User: The target is a DUF86 domain-containing protein from candidate-phyla bacteria, and the site is a mostly helical surface. The binder is a nanobody.

Target sequence: MRIDRDRLHLLHIRDAIAKIEEYVQDTTFDEFADQGRTYDAIMLQFIVIGEAINDLSSQFKEQHAAVPWHKPVGMRNQIAHGYFDVKPDIVWQTIQENVPELKKHIEGLV

Starting nanobody: QVQLQESGGGLVQAGGSLRLSCAASGSTEGIYLMGWYRQAPGKQREFVAISLKSATFEAGSVKGRFTISRDNAKNTVYLQMNSLEPEDTAVYYCNVHLGSDEYWGQGTQVTVSA

Co-folded model of the target and the binder:
């Protein structure tokens, strides 16, 4: 079996998405917005996702330009540069709306 | 295949500083994430900080007080802990990811007295 570095990064993205889904399972927005352990665990996964996307080859991302690679990288940058400035309702909206979209793309590529 | 050794824990007074180290040995080529978690008695293990290739992230509860860094030549990650509080008392665990595999150290105790 050939080793594919882009595939390894995709698996990291898939696994991070699965962790986000696990952490929000049975979590209300109010519990999430308290910015405790669950909030920080999810913020970590957004950092992992953005970093893994940055590690994908330029050729791979060009071949799959339908994937909105810039959105998760943008979220990672916001968290890295201004953790306390990131609003919980924006993160929650990202989890509910953008994470499922990214999941569908990633599952088609792994 | 990867062995982790934490060090640098101990007893310190509130307001003090400690620097934790975690050295990875064995088959370390391709390590992409090194980080720290902690577990206080009776609590769940919680995220503290990670270092990736081009990014670091510290948990909100420790931002501004703890700083993660790594020396890739030595496969070693560090946690500089400043302005320590009694609530930081925990066993601190090193965590390393290599491909899909995850490795944990045995932990080092940090105790912060009032």

How do they meet?

Reply: Every structure and outcome here comes from computer prediction, with nothing measured in a lab. Numbering runs sequentially along each chain, not by an antibody scheme.

In the binder's CDR2, Phe57 lies against target Met43, Leu44, Ile47, Ile79 and Tyr83, while Leu52, Ser54 and Ala55 gather around target Glu51. The framework meets target Arg37, Asp40, Leu44, Tyr83 and Phe84, and both CDR1 and CDR3 reach target His12. Each variant mutates the template, meaning the best nanobody so far.

User: What happens with Ile50Val and Ala59Ile together in CDR2?

Reply: Predicted affinity is lower. In the template, Ile50 rests on target Leu44 and Ala59 grazes target Asp40. The variant cannot be placed reliably, so its contacts are unknown, and neither mutation can be blamed alone.

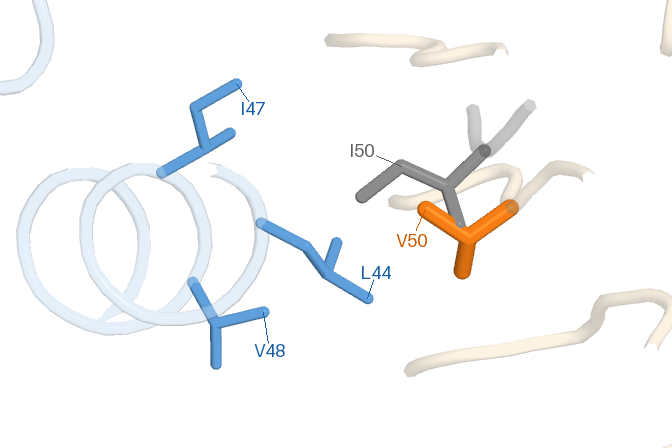
Ile50Val near target Leu44, Ile47 and Val48, with the old side chain gray, the new one orange and target residues blue. The close-ups each come from a single predicted structure, whose polar contacts are dashed; only those that persist from model to model count as bonds in the text.

User: And Lys53Arg, also in CDR2?

Reply: It is predicted to bind worse. Lys53 only brushes target Glu51 and Asp55. Arginine keeps the charge, but the variant's binding position is too uncertain to explain the loss.

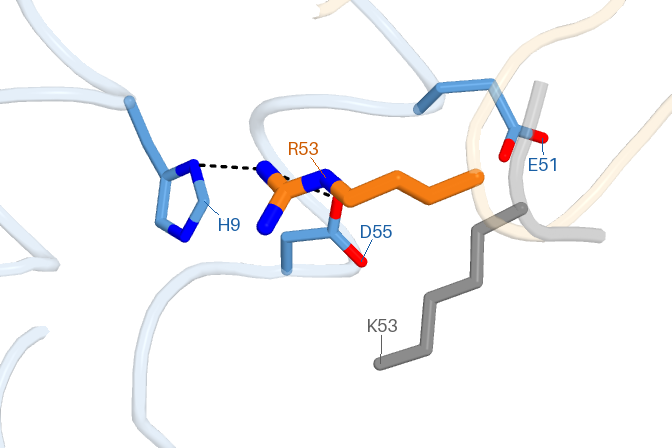
Lys53Arg near target His9, Glu51 and Asp55.

User: What about Leu33Ile in CDR1?

Reply: This lowers predicted affinity. Leu33 makes marginal contact with target Val48, and the variant has no dependable pose. Branching nearer the backbone might disturb the loop. The starting design remains the template.

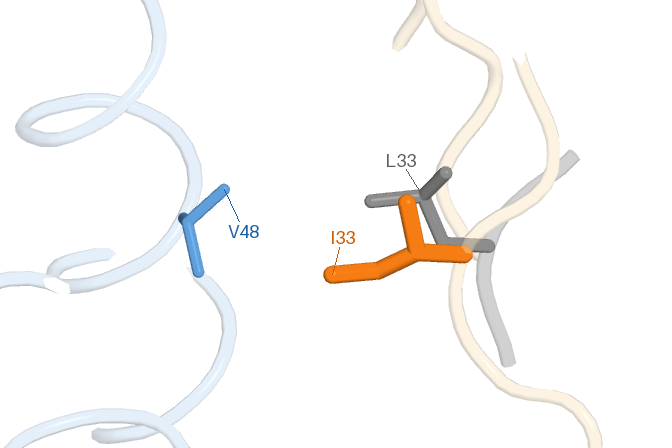
Leu33Ile beside target Val48.

User: How does the neighboring Tyr32Phe fare?

Reply: It is predicted to bind better and becomes the template. Tyr32 leans on target His12; phenylalanine keeps that contact and adds target Val48 and Ala52. Dropping the hydroxyl probably suits these nonpolar neighbors. Binder Gln44 also gains packing against target Arg37, and binder Leu52 against target Val48.

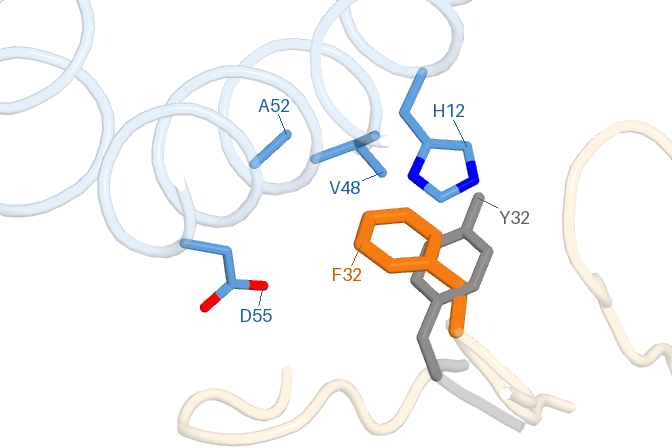
Tyr32Phe among target His12, Val48, Ala52 and Asp55.

User: What does Ser54Thr do in CDR2?

Reply: Predicted affinity is essentially unchanged, so serine stays. Both residues hydrogen-bond to target Glu51 through backbone and side chain. Threonine preserves the hydroxyl, and its extra methyl seems to add little.

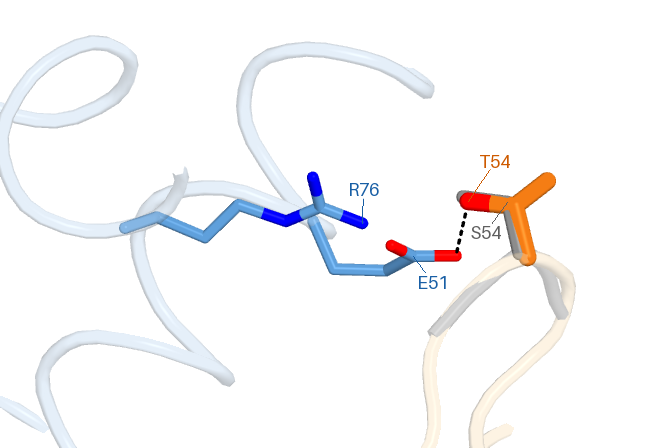
Ser54Thr beside target Glu51 and Arg76.

User: And Ala55Val, one position along?

Reply: Predicted affinity is much higher, and the mutation is carried forward. In the template, alanine only skims target Ile47, Glu51 and Arg76, whereas valine sits against Arg76. Arginine's hydrocarbon stem can support a nonpolar group, so valine plausibly fills a gap. The backbone of binder Arg45 also gains a hydrogen bond to target Arg37.

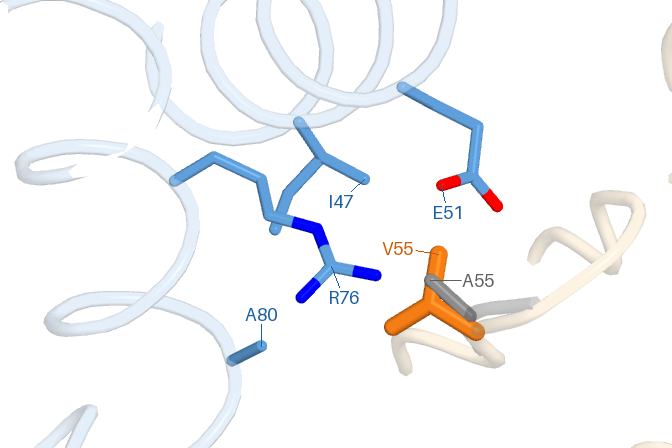
Ala55Val among target Ile47, Glu51, Arg76 and Ala80.

User: What does Lys53Arg do on this template?

Reply: The variant is predicted to bind far worse. Where lysine makes glancing contacts, arginine forms a salt bridge with target Asp55 and a backbone hydrogen bond to target Glu51. However, binder Arg45 loses its bond to target Arg37. Accommodating arginine may compromise the fit elsewhere.

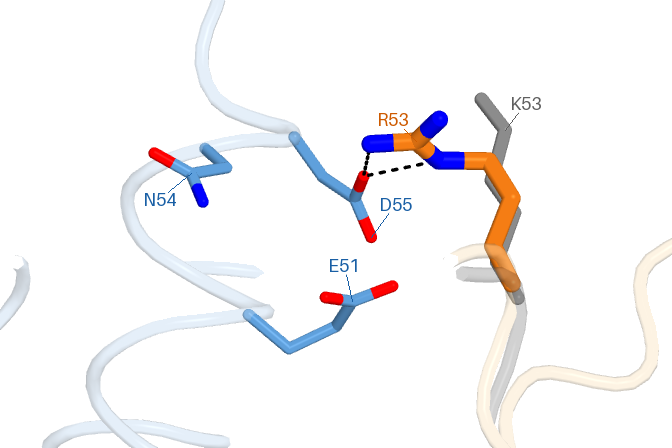
Lys53Arg near target Glu51, Asn54 and Asp55.

User: Suppose Ser54Thr is paired with Phe57Arg?

Reply: Predicted affinity is far lower, and no reliable pose emerges. The template's Ser54 hydrogen-bonds to target Glu51 and Arg76, while Phe57 covers the hydrophobic patch around target Leu44 and Ile79. Since Ser54Thr alone is neutral on an earlier template, putting a charge on that patch is the likelier cause.

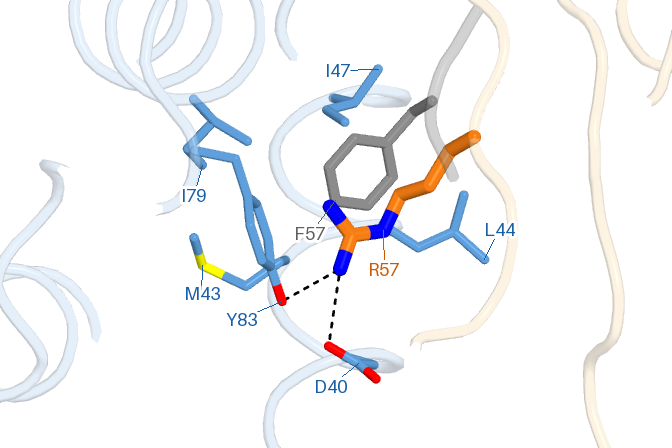
Phe57Arg among target Met43, Leu44, Ile47, Ile79 and Tyr83.

User: How about Leu52Tyr in CDR2?

Reply: It is predicted to bind much worse. Leu52 fits against target Val48 and Glu51. Tyrosine's larger, rigid ring may not fit there, though the variant's placement is too doubtful to confirm that.

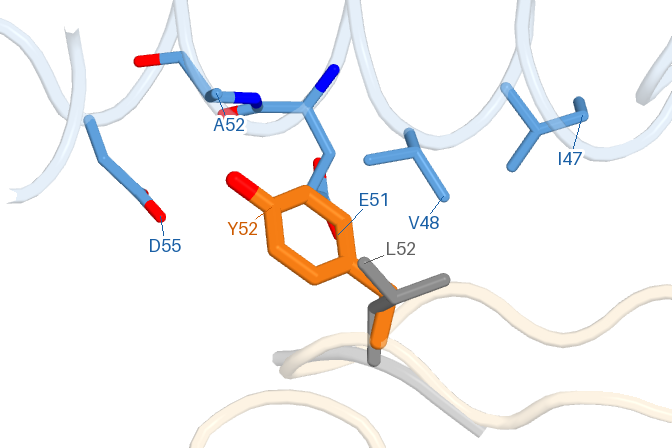
Leu52Tyr, overlaid on the template's pose, near target Ile47, Val48 and Glu51.

User: What about Leu98Val with Ser100Leu in CDR3?

Reply: Together they raise predicted affinity, and both enter the template. Ser100 scarcely reaches target Leu8 and Leu11, while leucine nestles against both, a natural hydrophobic pairing. Position 98 has no consistent target contact before or after. That suggests Leu100 contributes, but the pair does not isolate it.

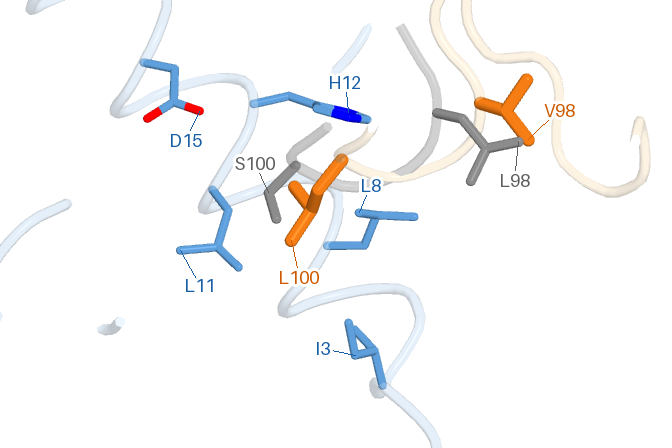
Ser100Leu and Leu98Val with target Ile3, Leu8, Leu11 and His12.

User: What comes of Val55Met?

Reply: Predicted affinity is lower. Methionine trades valine's contact with target Arg76 for target Ile47, Glu51 and Ala80, and binder Leu52 loses its packing against target Val48. The longer chain may nudge CDR2 out of place.

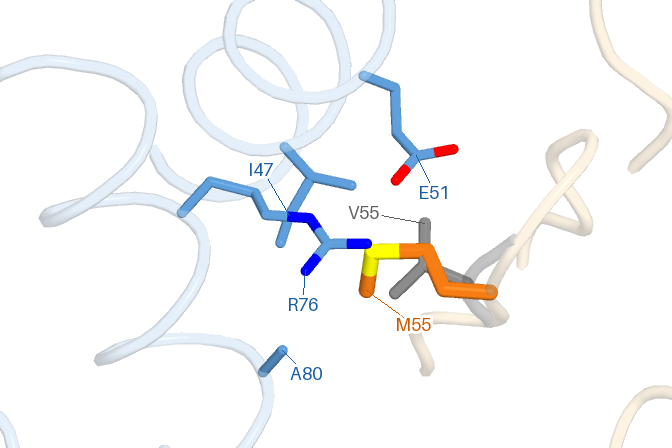
Val55Met among target Ile47, Glu51, Arg76 and Ala80.

User: And Phe32Leu combined with Ala59Arg?

Reply: This pair is predicted to bind far worse. Leu32 keeps the ring's contact with target His12 but loses target Val48. Arg59 lies against target Asp40, as alanine does, and adds a salt bridge to it. Lost packing at 32, added bulk at 59, or both could be responsible.

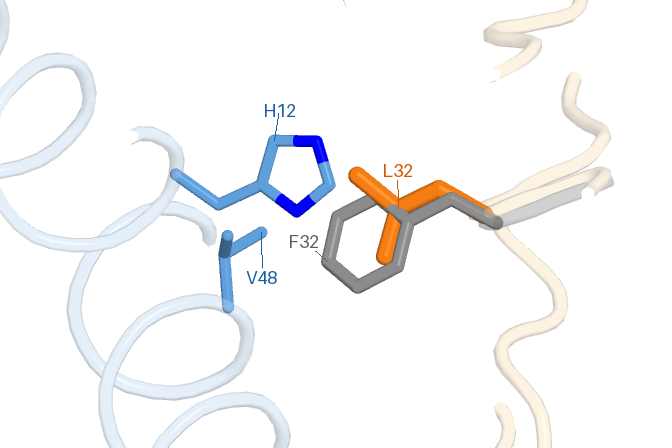
Phe32Leu beside target His12 and Val48.

User: How does Leu100Thr compare with the template?

Reply: It is predicted to bind about equally well, and leucine is retained. Threonine still meets target Leu11 but gives up target Leu8, so a large hydrophobic side chain appears unnecessary here.

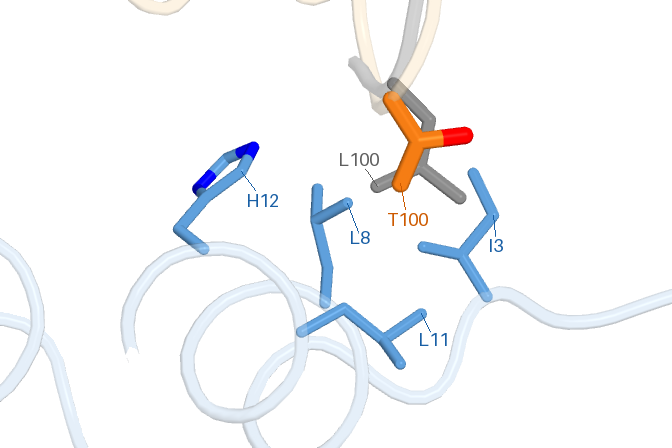
Leu100Thr near target Ile3, Leu8, Leu11 and His12.

User: What about Ala59Lys on its own?

Reply: Predicted affinity drops sharply. Lysine retains alanine's contact with target Asp40 and forms a salt bridge to it, but binder Gly60 loses its backbone hydrogen bond to that same aspartate. A close approach seems to matter more here than pairing charges.

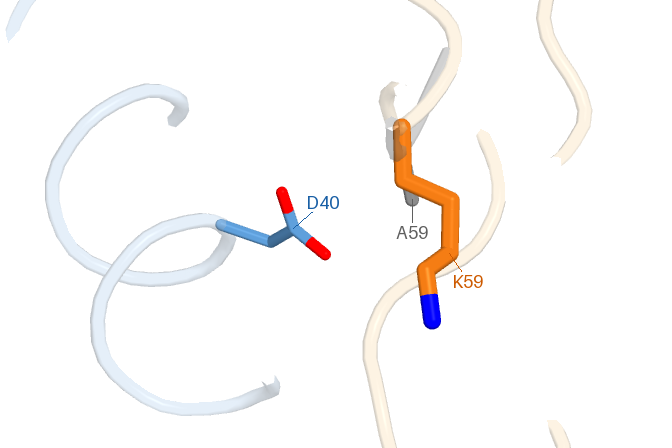
Ala59Lys beside target Asp40.

User: What does Val55Ala do?

Reply: The reversion is predicted to bind worse. Valine's packing against target Arg76 gives way to faint contacts with target Ile47, Glu51 and Arg76, supporting the idea that alanine leaves this space underfilled.

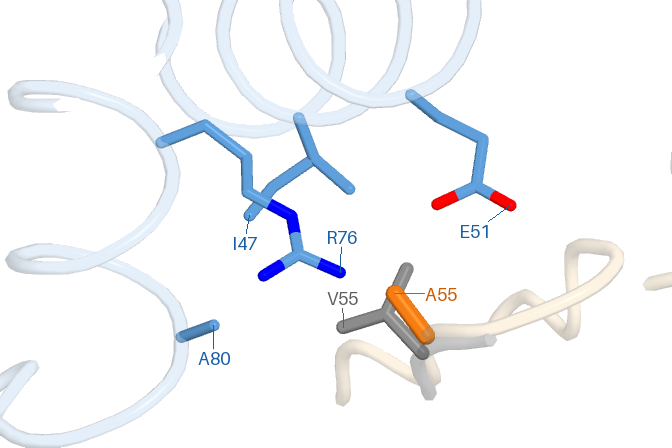
Val55Ala among target Ile47, Glu51, Arg76 and Ala80.

User: And Lys53Arg together with Val55Ile?

Reply: Their predicted affinity is lower than the template's. Arg53 again adds a salt bridge with target Asp55 and a backbone hydrogen bond to target Glu51. Ile55 keeps target Arg76 and adds target Ile47 and Ala80, yet binder Leu52 loses its packing against target Val48. Lys53Arg is unfavorable alone on earlier templates, so isoleucine's share is unclear.

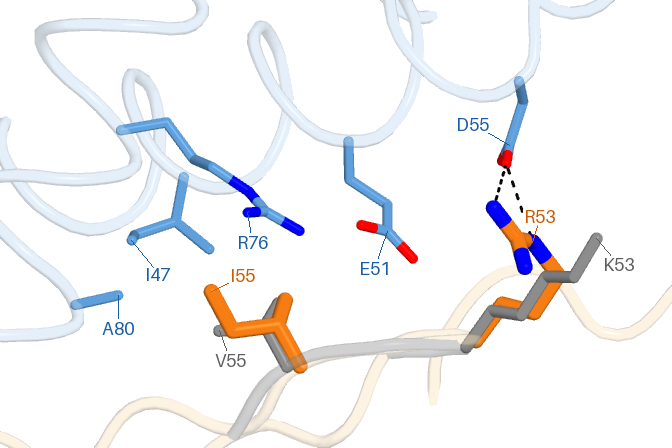
Val55Ile and Lys53Arg with target Ile47, Glu51, Asp55, Arg76 and Ala80.

User: What if Val55Ile comes with Ser54Gly?

Reply: That variant is predicted to bind much worse. Glycine loses serine's hydrogen bonds to target Glu51 and Arg76, although Ile55 touches both residues. Binder Arg45 also loses its bond to target Arg37, and binder Phe57 its packing against target Ile47. The missing hydroxyl and a looser loop are plausible causes, but isoleucine may contribute.

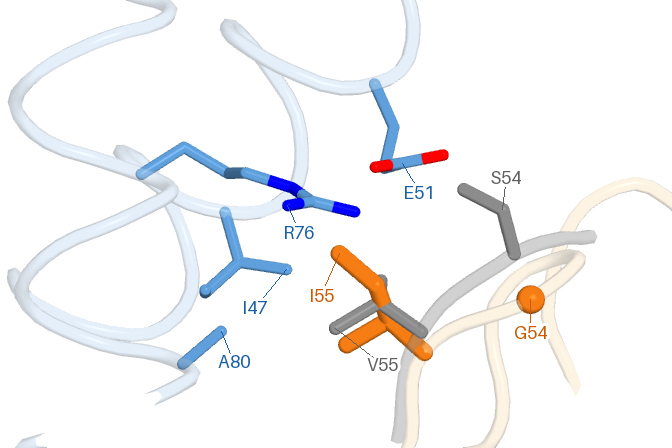
Val55Ile and Ser54Gly with target Ile47, Glu51, Arg76 and Ala80.

User: How does Ala59Val fare?

Reply: Predicted affinity is lower. Valine still touches target Asp40, but binder Gly60 loses its backbone bond to that residue, and binder Phe57 no longer rests on target Leu44. Even modest, uncharged bulk seems to hold the surfaces apart.

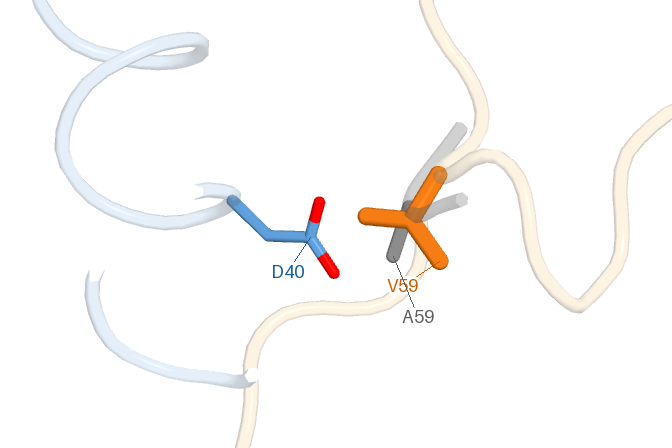
Ala59Val beside target Asp40.

User: Which design comes out best overall?

Reply: The template carrying Tyr32Phe, Ala55Val, Leu98Val and Ser100Leu. It is predicted to bind far better than the starting nanobody, with a confidently modelled interface.

Its sequence: QVQLQESGGGLVQAGGSLRLSCAASGSTEGIFLMGWYRQAPGKQREFVAISLKSVTFEAGSVKGRFTISRDNAKNTVYLQMNSLEPEDTAVYYCNVHVGLDEYWGQGTQVTVSA

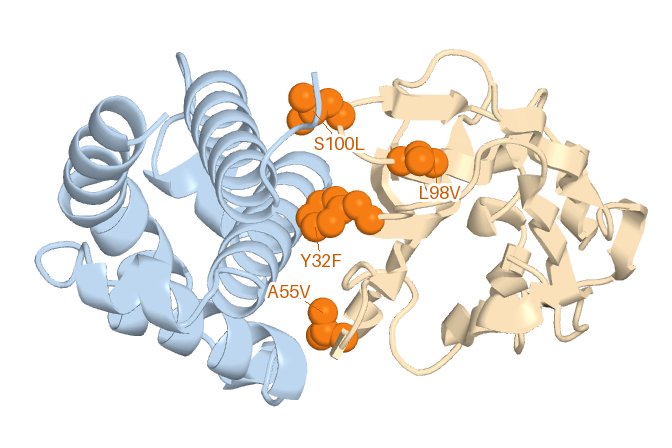
The final complex, with the target pale blue, the binder pale orange and side chains that differ from the start as orange spheres.

User: So what does this target want from a binder?

Reply: The predictions favor well-sized nonpolar side chains along its helices: Phe57 on the patch around target Leu44 and Ile79, Phe32 against target His12 and Val48, Leu52 against target Val48 and Glu51, and Val55 against target Arg76. Binder position 100, beside target Leu11, accepts leucine or threonine.

They also favor a small hydroxyl-bearing residue at binder position 54 for target Glu51, and alanine at 59, which appears to let the Gly60 backbone reach target Asp40. Binder Gln44, Arg45 and Glu46 meet target Arg37, and binder Lys63 meets target Tyr83 and Phe84, though no variant tests these framework positions.

The predictions argue against arginine at binder position 53, tyrosine at 52, isoleucine at 33, alanine or methionine at 55, extra bulk at 59 and probably a charge at 57. Every variant that adds a salt bridge to target Asp40 or Asp55 has lower predicted affinity, so a close fit looks a better guide here than charge matching.